The target is the PAS domain of sporulation kinase A from Bacillus subtilis.

Target sequence: YITDDYERLVENLPSPLCISVKGKIVYVNSAMLSMLGAKSKDAIIGKSSYEFIEEEYHDIVKNRIIRMQKGMEVG

Starting minibinder: LELLRRGAFRPLPGAGMVLKIFQVDPDFARALIERQRRRFPRRAAFFDEALRRADESPNGILLFDFVPRPPHQ

A model of the two together, with the target as the first chain:
């Protein structure tokens, strides 16, 4: 059900966003490009998403992701 | 479970941003990565690896949403 139309919606959203696989960015929308002041999406693709997060928040973000990735609570 | 509630983004100026993190549907992610592979053919090896990683660990496919903090009164 999520198709090319859904990608067009995401691309044009005013909210900056990116999608990563195992911490490497595979997609950014136009709003994210503008927020970062990057000249092209190619300058961002392949980078770690943590390059755009202050170091003091890295552990918070990592712990949040770990809790999400547990899926169904193991225990 | 604490998310960043302000725009503490490096090297982002200005603020009032909240970072939201979501898991992405694996079928949508695969289709998106395949389209991205076609858009950036010089990065084909990167996207091929991303497809393998997505298949190995679908819960490792995340969307980071940098939402402006809503005004409140």
């Amino acid at each position: 059900y999520i198709t090319d139309d859904y990608e067009r919606l995401v691309e044009n959203l005013p909210s900056p966003l990116c999608i990563s696989v195992k911490g490497k960015i595979v997609y950014v929308n136009s709003a994210m490009l503008s927020m970062l002041g990057a000249k092209s999406k190619d300058a961002i693709i392949g980078k770690s998403s943590y390059e755009f997060i202050e170091e003091e928040y890295h552990d918070i973000v990592k712990n949040r992701i770990i809790r999400m990735q547990k899926g169904m609570e193991v225990g | 479970l604490e998310l960043l509630r302000r725009g503490a983004f490096r090297p982002l100026p200005g603020a009032g941003m909240v970072l939201k993190i979501f898991q992405v549907d694996p079928d949508f992610a695969r289709a998106l990565i395949e389209r991205q592979r076609r858009r950036f053919p010089r990065r084909a090896a990167f996207f091929d690896e991303a497809l393998r990683r997505a298949d190995e660990s679908p819960n490792g496919i995340l969307l980071f949403d940098f939402v402006p903090r809503p005004p409140h009164q």

All structures and outcomes below are computed predictions, plausible but untested by experiment.

## Trial 1

Together, V24K, R35K and D65M leave predicted binding about where it is in the starting design, which remains the parent. On the binder's first helix, R35 forms salt bridges with target D4 and E7. Lysine keeps the bridge to D4, so retaining the charge may be enough. Binder M65 trades a hydrogen bond to target S15 for packing against S15 and L17, while position 24 stays peripheral.

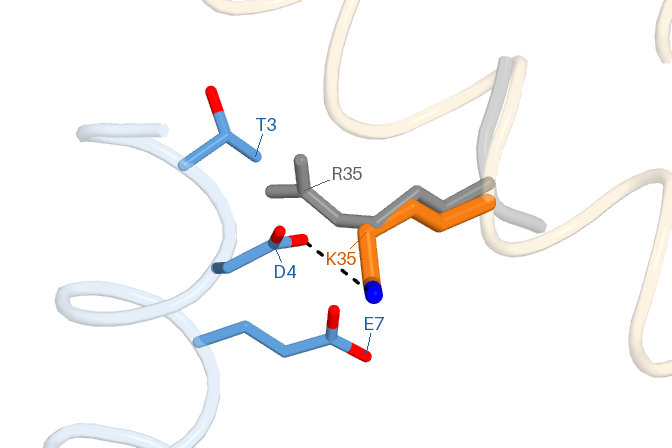
R35K beside target D4 and E7, with the old side chain gray, the new one orange and target residues blue. The close-ups each come from a single predicted structure, whose polar contacts are dashed; some don't hold up in repeat predictions, and the text doesn't count them.

## Trial 2

The calculation is indifferent to F9Q with D65H, and neither is kept. Binder position 9 makes no lasting contact before or after. On the third strand, H65 preserves the hydrogen bond to target S15 and adds packing against S15 and L17, with no evident net benefit.

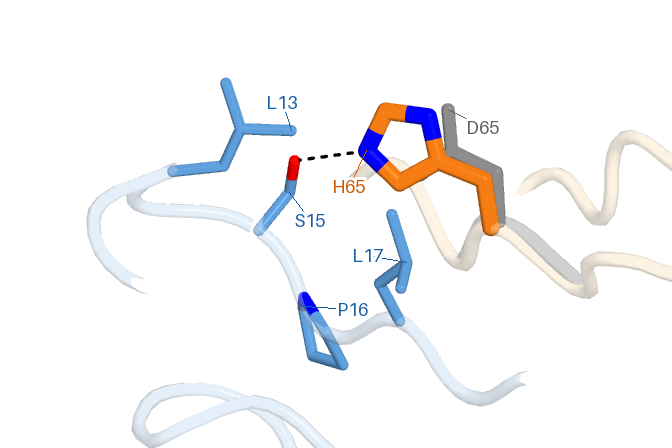
D65H next to target S15 and L17.

## Trial 3

A8K plus Q36Y is computed to be neutral, so the parent stays. On the first helix, Q36 hydrogen-bonds to the backbone of target V26. The longer tyrosine instead bonds to target E7 and K41 and lies against Y27 and I45. Binder R39 loses its salt bridge to target E7, so gains and losses may cancel. Binder K8 only grazes target E54.

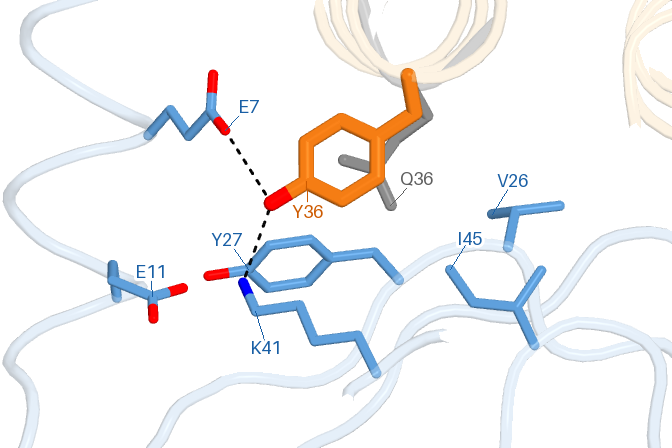
Q36Y among target E7, V26, Y27, K41 and I45.

## Trial 4

A variant with F22Y, F40R and R53L is predicted to bind about as well as the parent and is set aside. Binder loop residue F40 rests on target D42 and I45. Arginine seems a fair substitute, pairing its charge with D42 while still packing against I45. Binder L53 maintains contact with target K22, and position 22 remains at the margin.

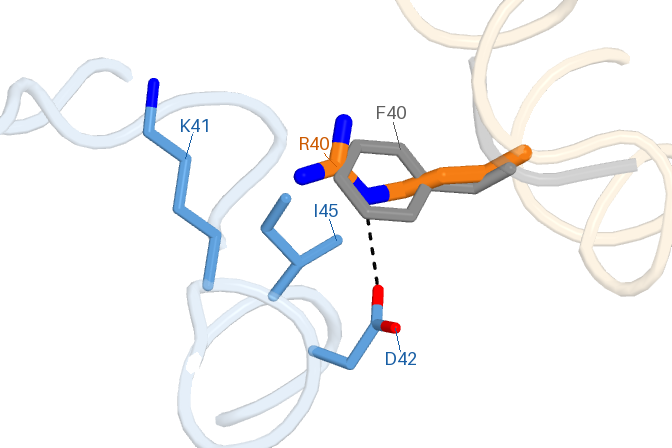
F40R beside target D42 and I45.

## Trial 5

L1K, F40Y and F64V together are predicted to diminish binding and are dropped. On the third strand, the F64 ring reaches target C18, S49, I53 and I65, whereas valine retains only the backbone hydrogen bond with C18. Binder Y40 keeps the old contacts, K1 hardly meets the target, and R39 loses its salt bridge to target E7. The lost packing is a possible cause, but no replacement is tested alone.

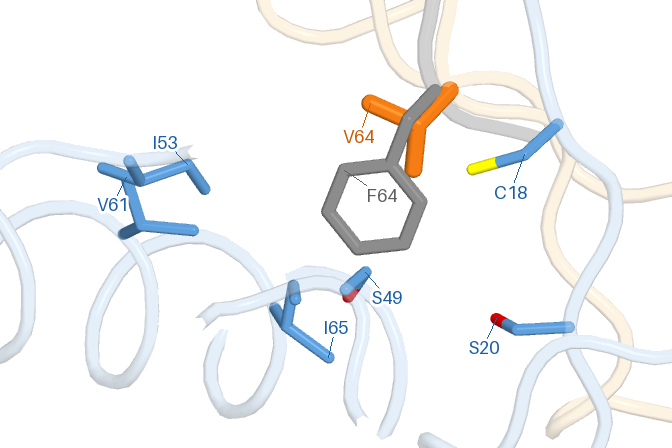
F64V facing target C18, S49, I53 and I65.

## Trial 6

F47Y with F66V makes little difference to predicted binding, and the parent stands. On the second helix, Y47 leaves target I45 but stays on V26 and hydrogen-bonds to its backbone, a bond that binder Q36 loses. Binder V66 gives up target M32 while keeping P16 and M35, which suggests that a smaller hydrophobic side chain can serve here.

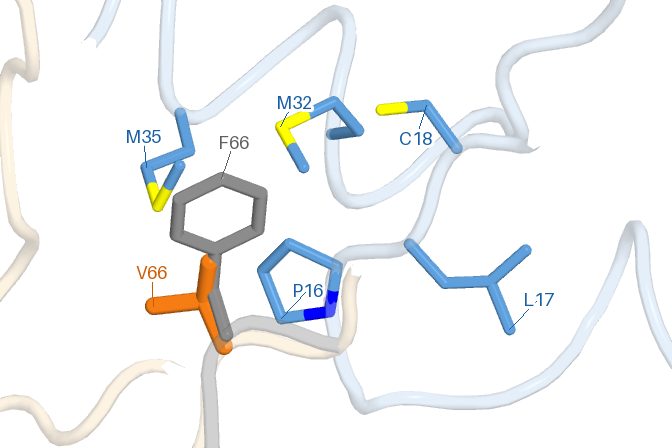
F66V near target P16, M32 and M35.

## Trial 7

L3Q and F64T yield an equally good predicted binder and are not carried forward. Binder Q3 only skims the target. Like valine, T64 keeps the backbone bond with target C18 and loses all of the ring's packing. The ring therefore appears dispensable, and its loss alone does not explain trial 5.

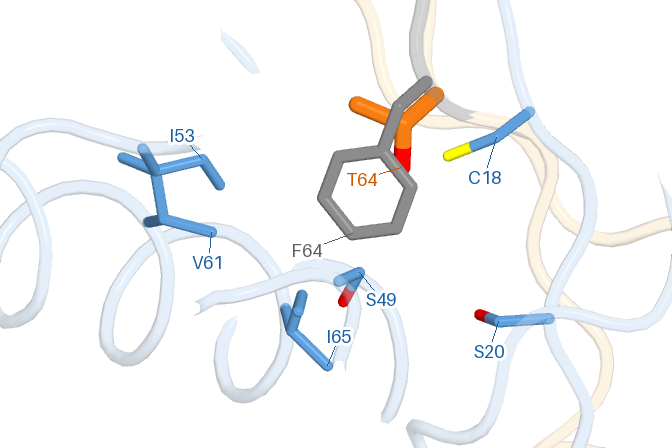
F64T facing target C18, S49, I53 and I65.

## Trial 8

R35Q with F47Y is computed to be probably unfavorable, so the parent is retained. Binder Q35 replaces the salt bridges to target D4 and E7 with hydrogen bonds to E7 and the T3 backbone. Binder Y47 touches target V26 but no longer I45. Since F47Y is tolerated in trial 6 and R35K in trial 1, removing the positive charge beside an acidic patch is the likelier cause.

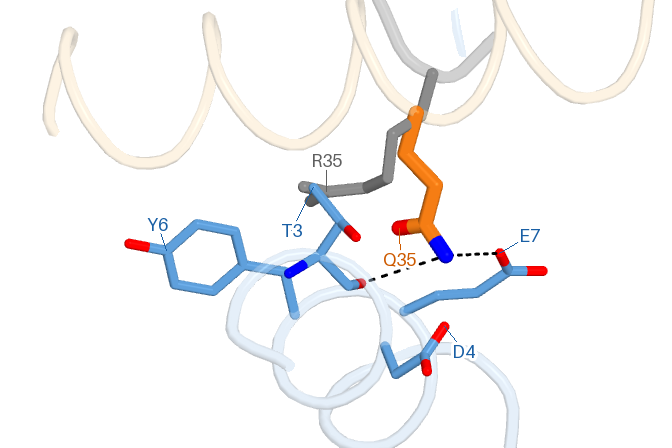
R35Q beside target T3, D4 and E7.

## Trial 9

M17R and L62H are predicted to boost binding, and both enter the parent. On the second strand, M17 scarcely reaches target M35, while the long arginine lies against both P16 and M35. On the third strand, H62 keeps the backbone bond with target S20 and the contact with I65, and adds M68. Either gain in packing could account for the result.

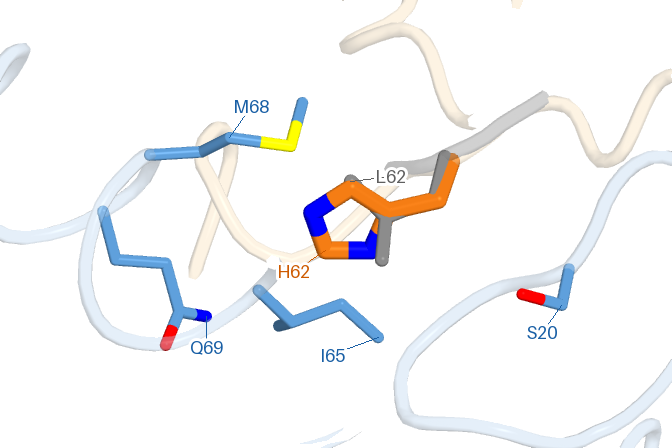
L62H near target S20, I65 and M68.

## Trial 10

With F40I and F66H, the design is predicted to bind more weakly, and both are discarded. Binder I40 nearly loses touch with target D42 and I45. Binder H66 holds the backbone bond with target P16, but packs against S15 instead of P16, M32 and M35, and the binder shifts on the target. A polar ring may suit this hydrophobic patch poorly, though the shorter reach at position 40 could also matter.

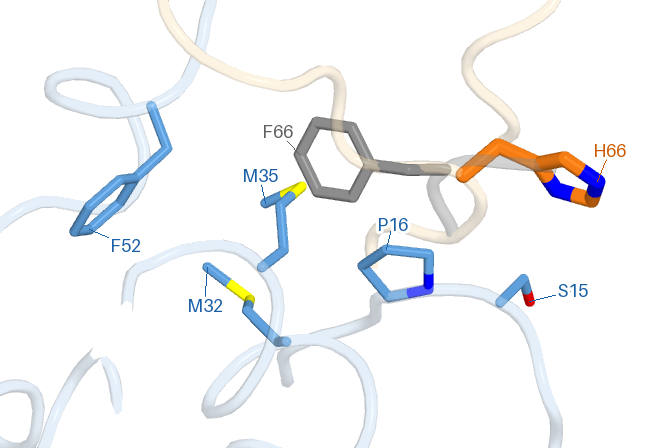
F66H among target S15, P16, M32 and M35.

## Trial 11

The combination of E2P, R10V and F64L is favored by the calculation and becomes the parent. On the first strand, R10 has no stable contact, whereas valine settles against target I60, V61 and R64. Neighboring binder residues A8 and F9 also engage R64. Removing a positive charge near that arginine plausibly lets the strand approach, although the effect is not isolated. Binder P2 makes no consistent contact, and L64 packs only against target C18, giving up S49 and I53.

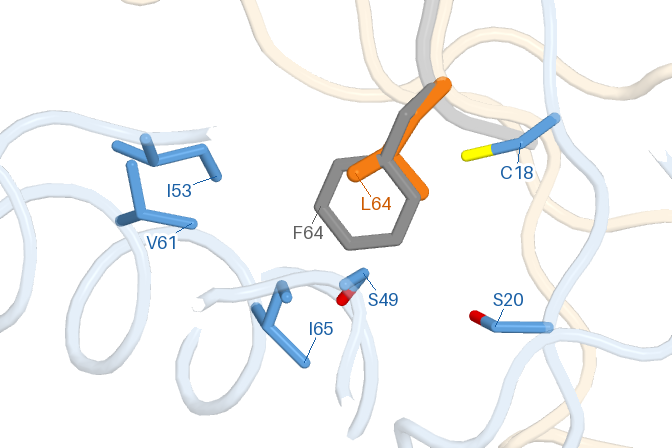
F64L facing target C18, S49 and I53.

## Trial 12

G60D and H62L give a better predicted binder, which is the next parent. In the loop before the third strand, D60 keeps glycine's backbone bond with target K22, packs against that lysine and hydrogen-bonds to target Q69. A close approach of like charges between binder R53 and target K22 also disappears. The restored L62 packs against target I65, a contact H62 no longer makes in the outgoing parent. An acid beside K22 is a reasonable source of the gain, but leucine may share the credit.

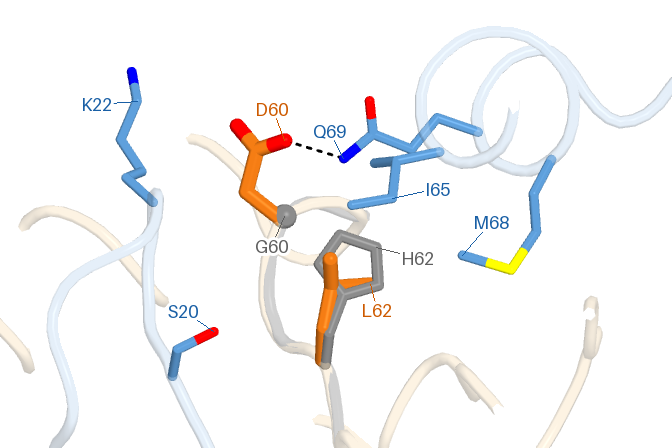
H62L and G60D with target S20, K22, I65 and Q69.

## Trial 13

Predicted binding holds level with L62F and D65H, and neither is adopted. Binder F62 extends beyond target I65 to M68 and Q69, and H65 swaps the hydrogen bond to target S15 for packing on S15 and L17. Touching more of the target does not by itself improve the prediction.

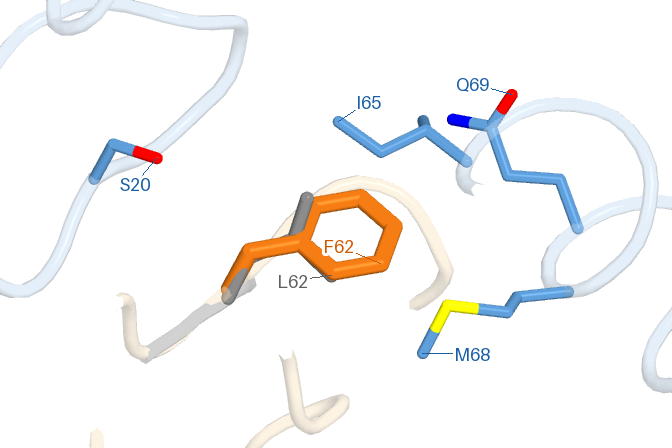
L62F near target I65, M68 and Q69.

## Trial 14

F40R with P68N is neither favored nor disfavored by the calculation, leaving the parent unchanged. Binder R40 again forms a salt bridge with target D42, this time without packing on I45. As in trial 4, binder R43 loses its own bridge to D42, so the arginines may compete for one partner. Binder position 68 goes from a faint contact to no steady one.

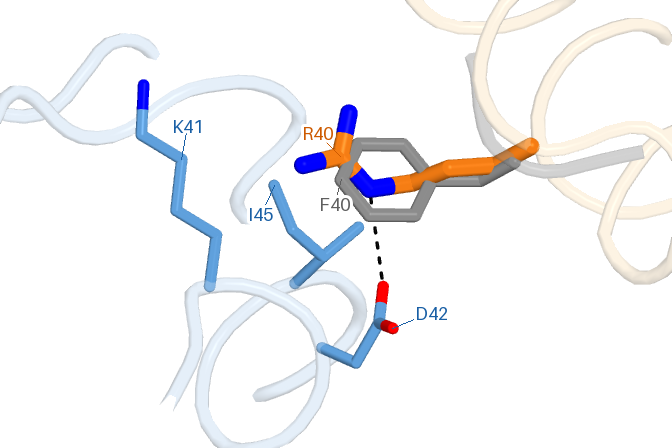
F40R next to target K41, D42 and I45.

## Trial 15

L12M and F46E are computed to have little net effect and are not retained. Binder M12 rests on target Y57 just as leucine does. On the second helix, F46 covers target K24, I25, V26, I45 and G46, while glutamate merely brushes G46. The contacts do not explain why so much lost packing is tolerated.

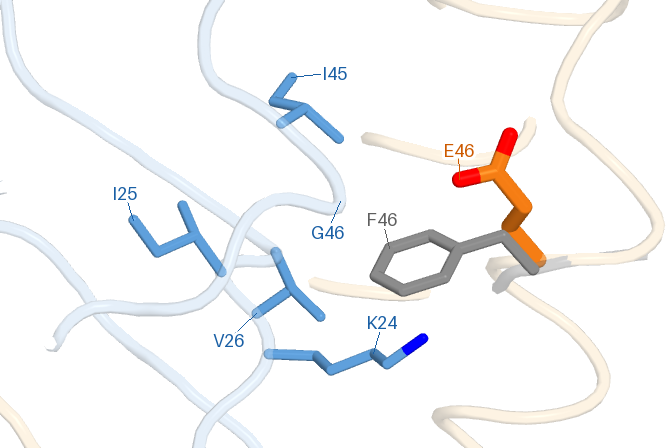
F46E over target K24, I25, V26, I45 and G46.

## Trial 16

The R17V and L64V variant is predicted to bind much like the parent, which stays in place. Binder V17 loses contact with target M35, and V64 preserves the backbone bond with target C18. Neither longer side chain seems essential in this background, which also cautions against blaming valine alone for trial 5.

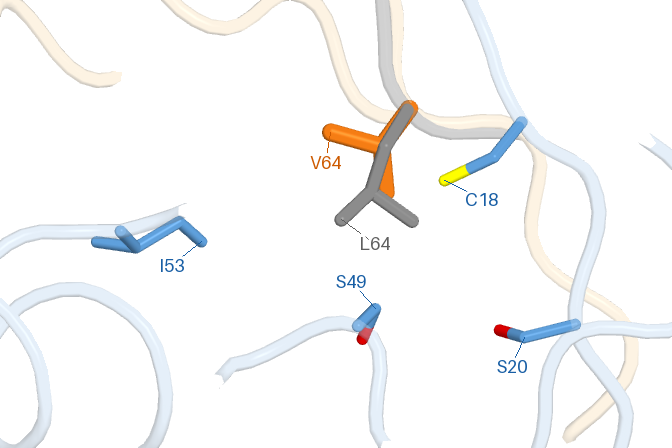
L64V near target C18, S49 and I53.

## Trial 17

With L3F, R53L and D65H, the design is predicted to bind slightly more tightly, and all three are kept. Near the binder's N terminus, F3 spans target Y6 and V10, where leucine reaches only Y6. Binder L53 still packs on target K22 but brings no positive charge, and binder D60 now forms a salt bridge with that lysine. Binder H65 exchanges its predecessor's hydrogen bond for packing on target S15 and L17. R53L and D65H both appear in earlier neutral variants, so the small gain may come from F3, or from L53 now that D60 is present.

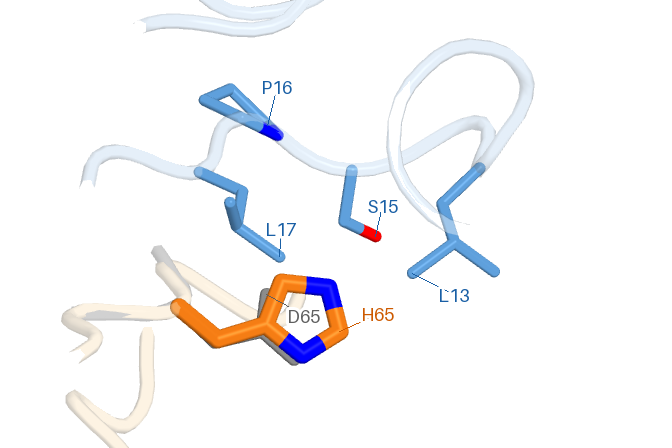
D65H alongside target S15, P16 and L17.

## The final design

The trial 17 variant is the best overall and a far better predicted binder than the start. It carries E2P, L3F, R10V, M17R, R53L, G60D, F64L and D65H, and its interface is modelled with confidence.

Final sequence: LPFLRRGAFVPLPGAGRVLKIFQVDPDFARALIERQRRRFPRRAAFFDEALRLADESPNDILLLHFVPRPPHQ

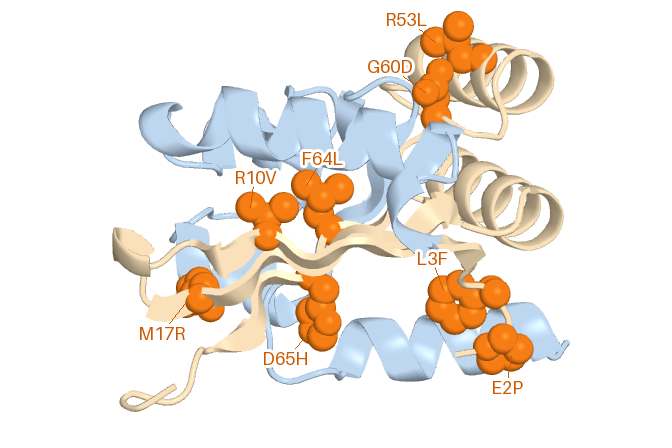
The final complex, with the target pale blue, the binder pale orange and side chains that differ from the start as orange spheres.

The predictions favor a binder that pairs with the edge of the target's sheet, through backbone hydrogen bonds from binder positions 60, 62, 64 and 66 to target K22, S20, C18 and P16. The side chains have some freedom: position 62 accepts leucine, histidine or phenylalanine, and position 64 needs no ring. Position 66 appears best kept hydrophobic.

Around this strand, the favored designs place valine at binder position 10 against target I60, V61 and R64, and an aromatic ring at position 3 against target Y6 and V10. They meet target K22 with an acid at position 60 and an uncharged residue at 53. Positive side chains at binder positions 35 and 39 face target E7, and another at 43 faces target D42. Binder F40, F46 and F47 cover the surface around target V26 and I45, although arginine at 40 and glutamate at 46 are tolerated.

The calculations argue, tentatively, against removing the charge at binder position 35, and more plainly against F40I with F66H and against L1K with F40Y and F64V. Because every trial combines replacements, each preference at a single position remains an inference.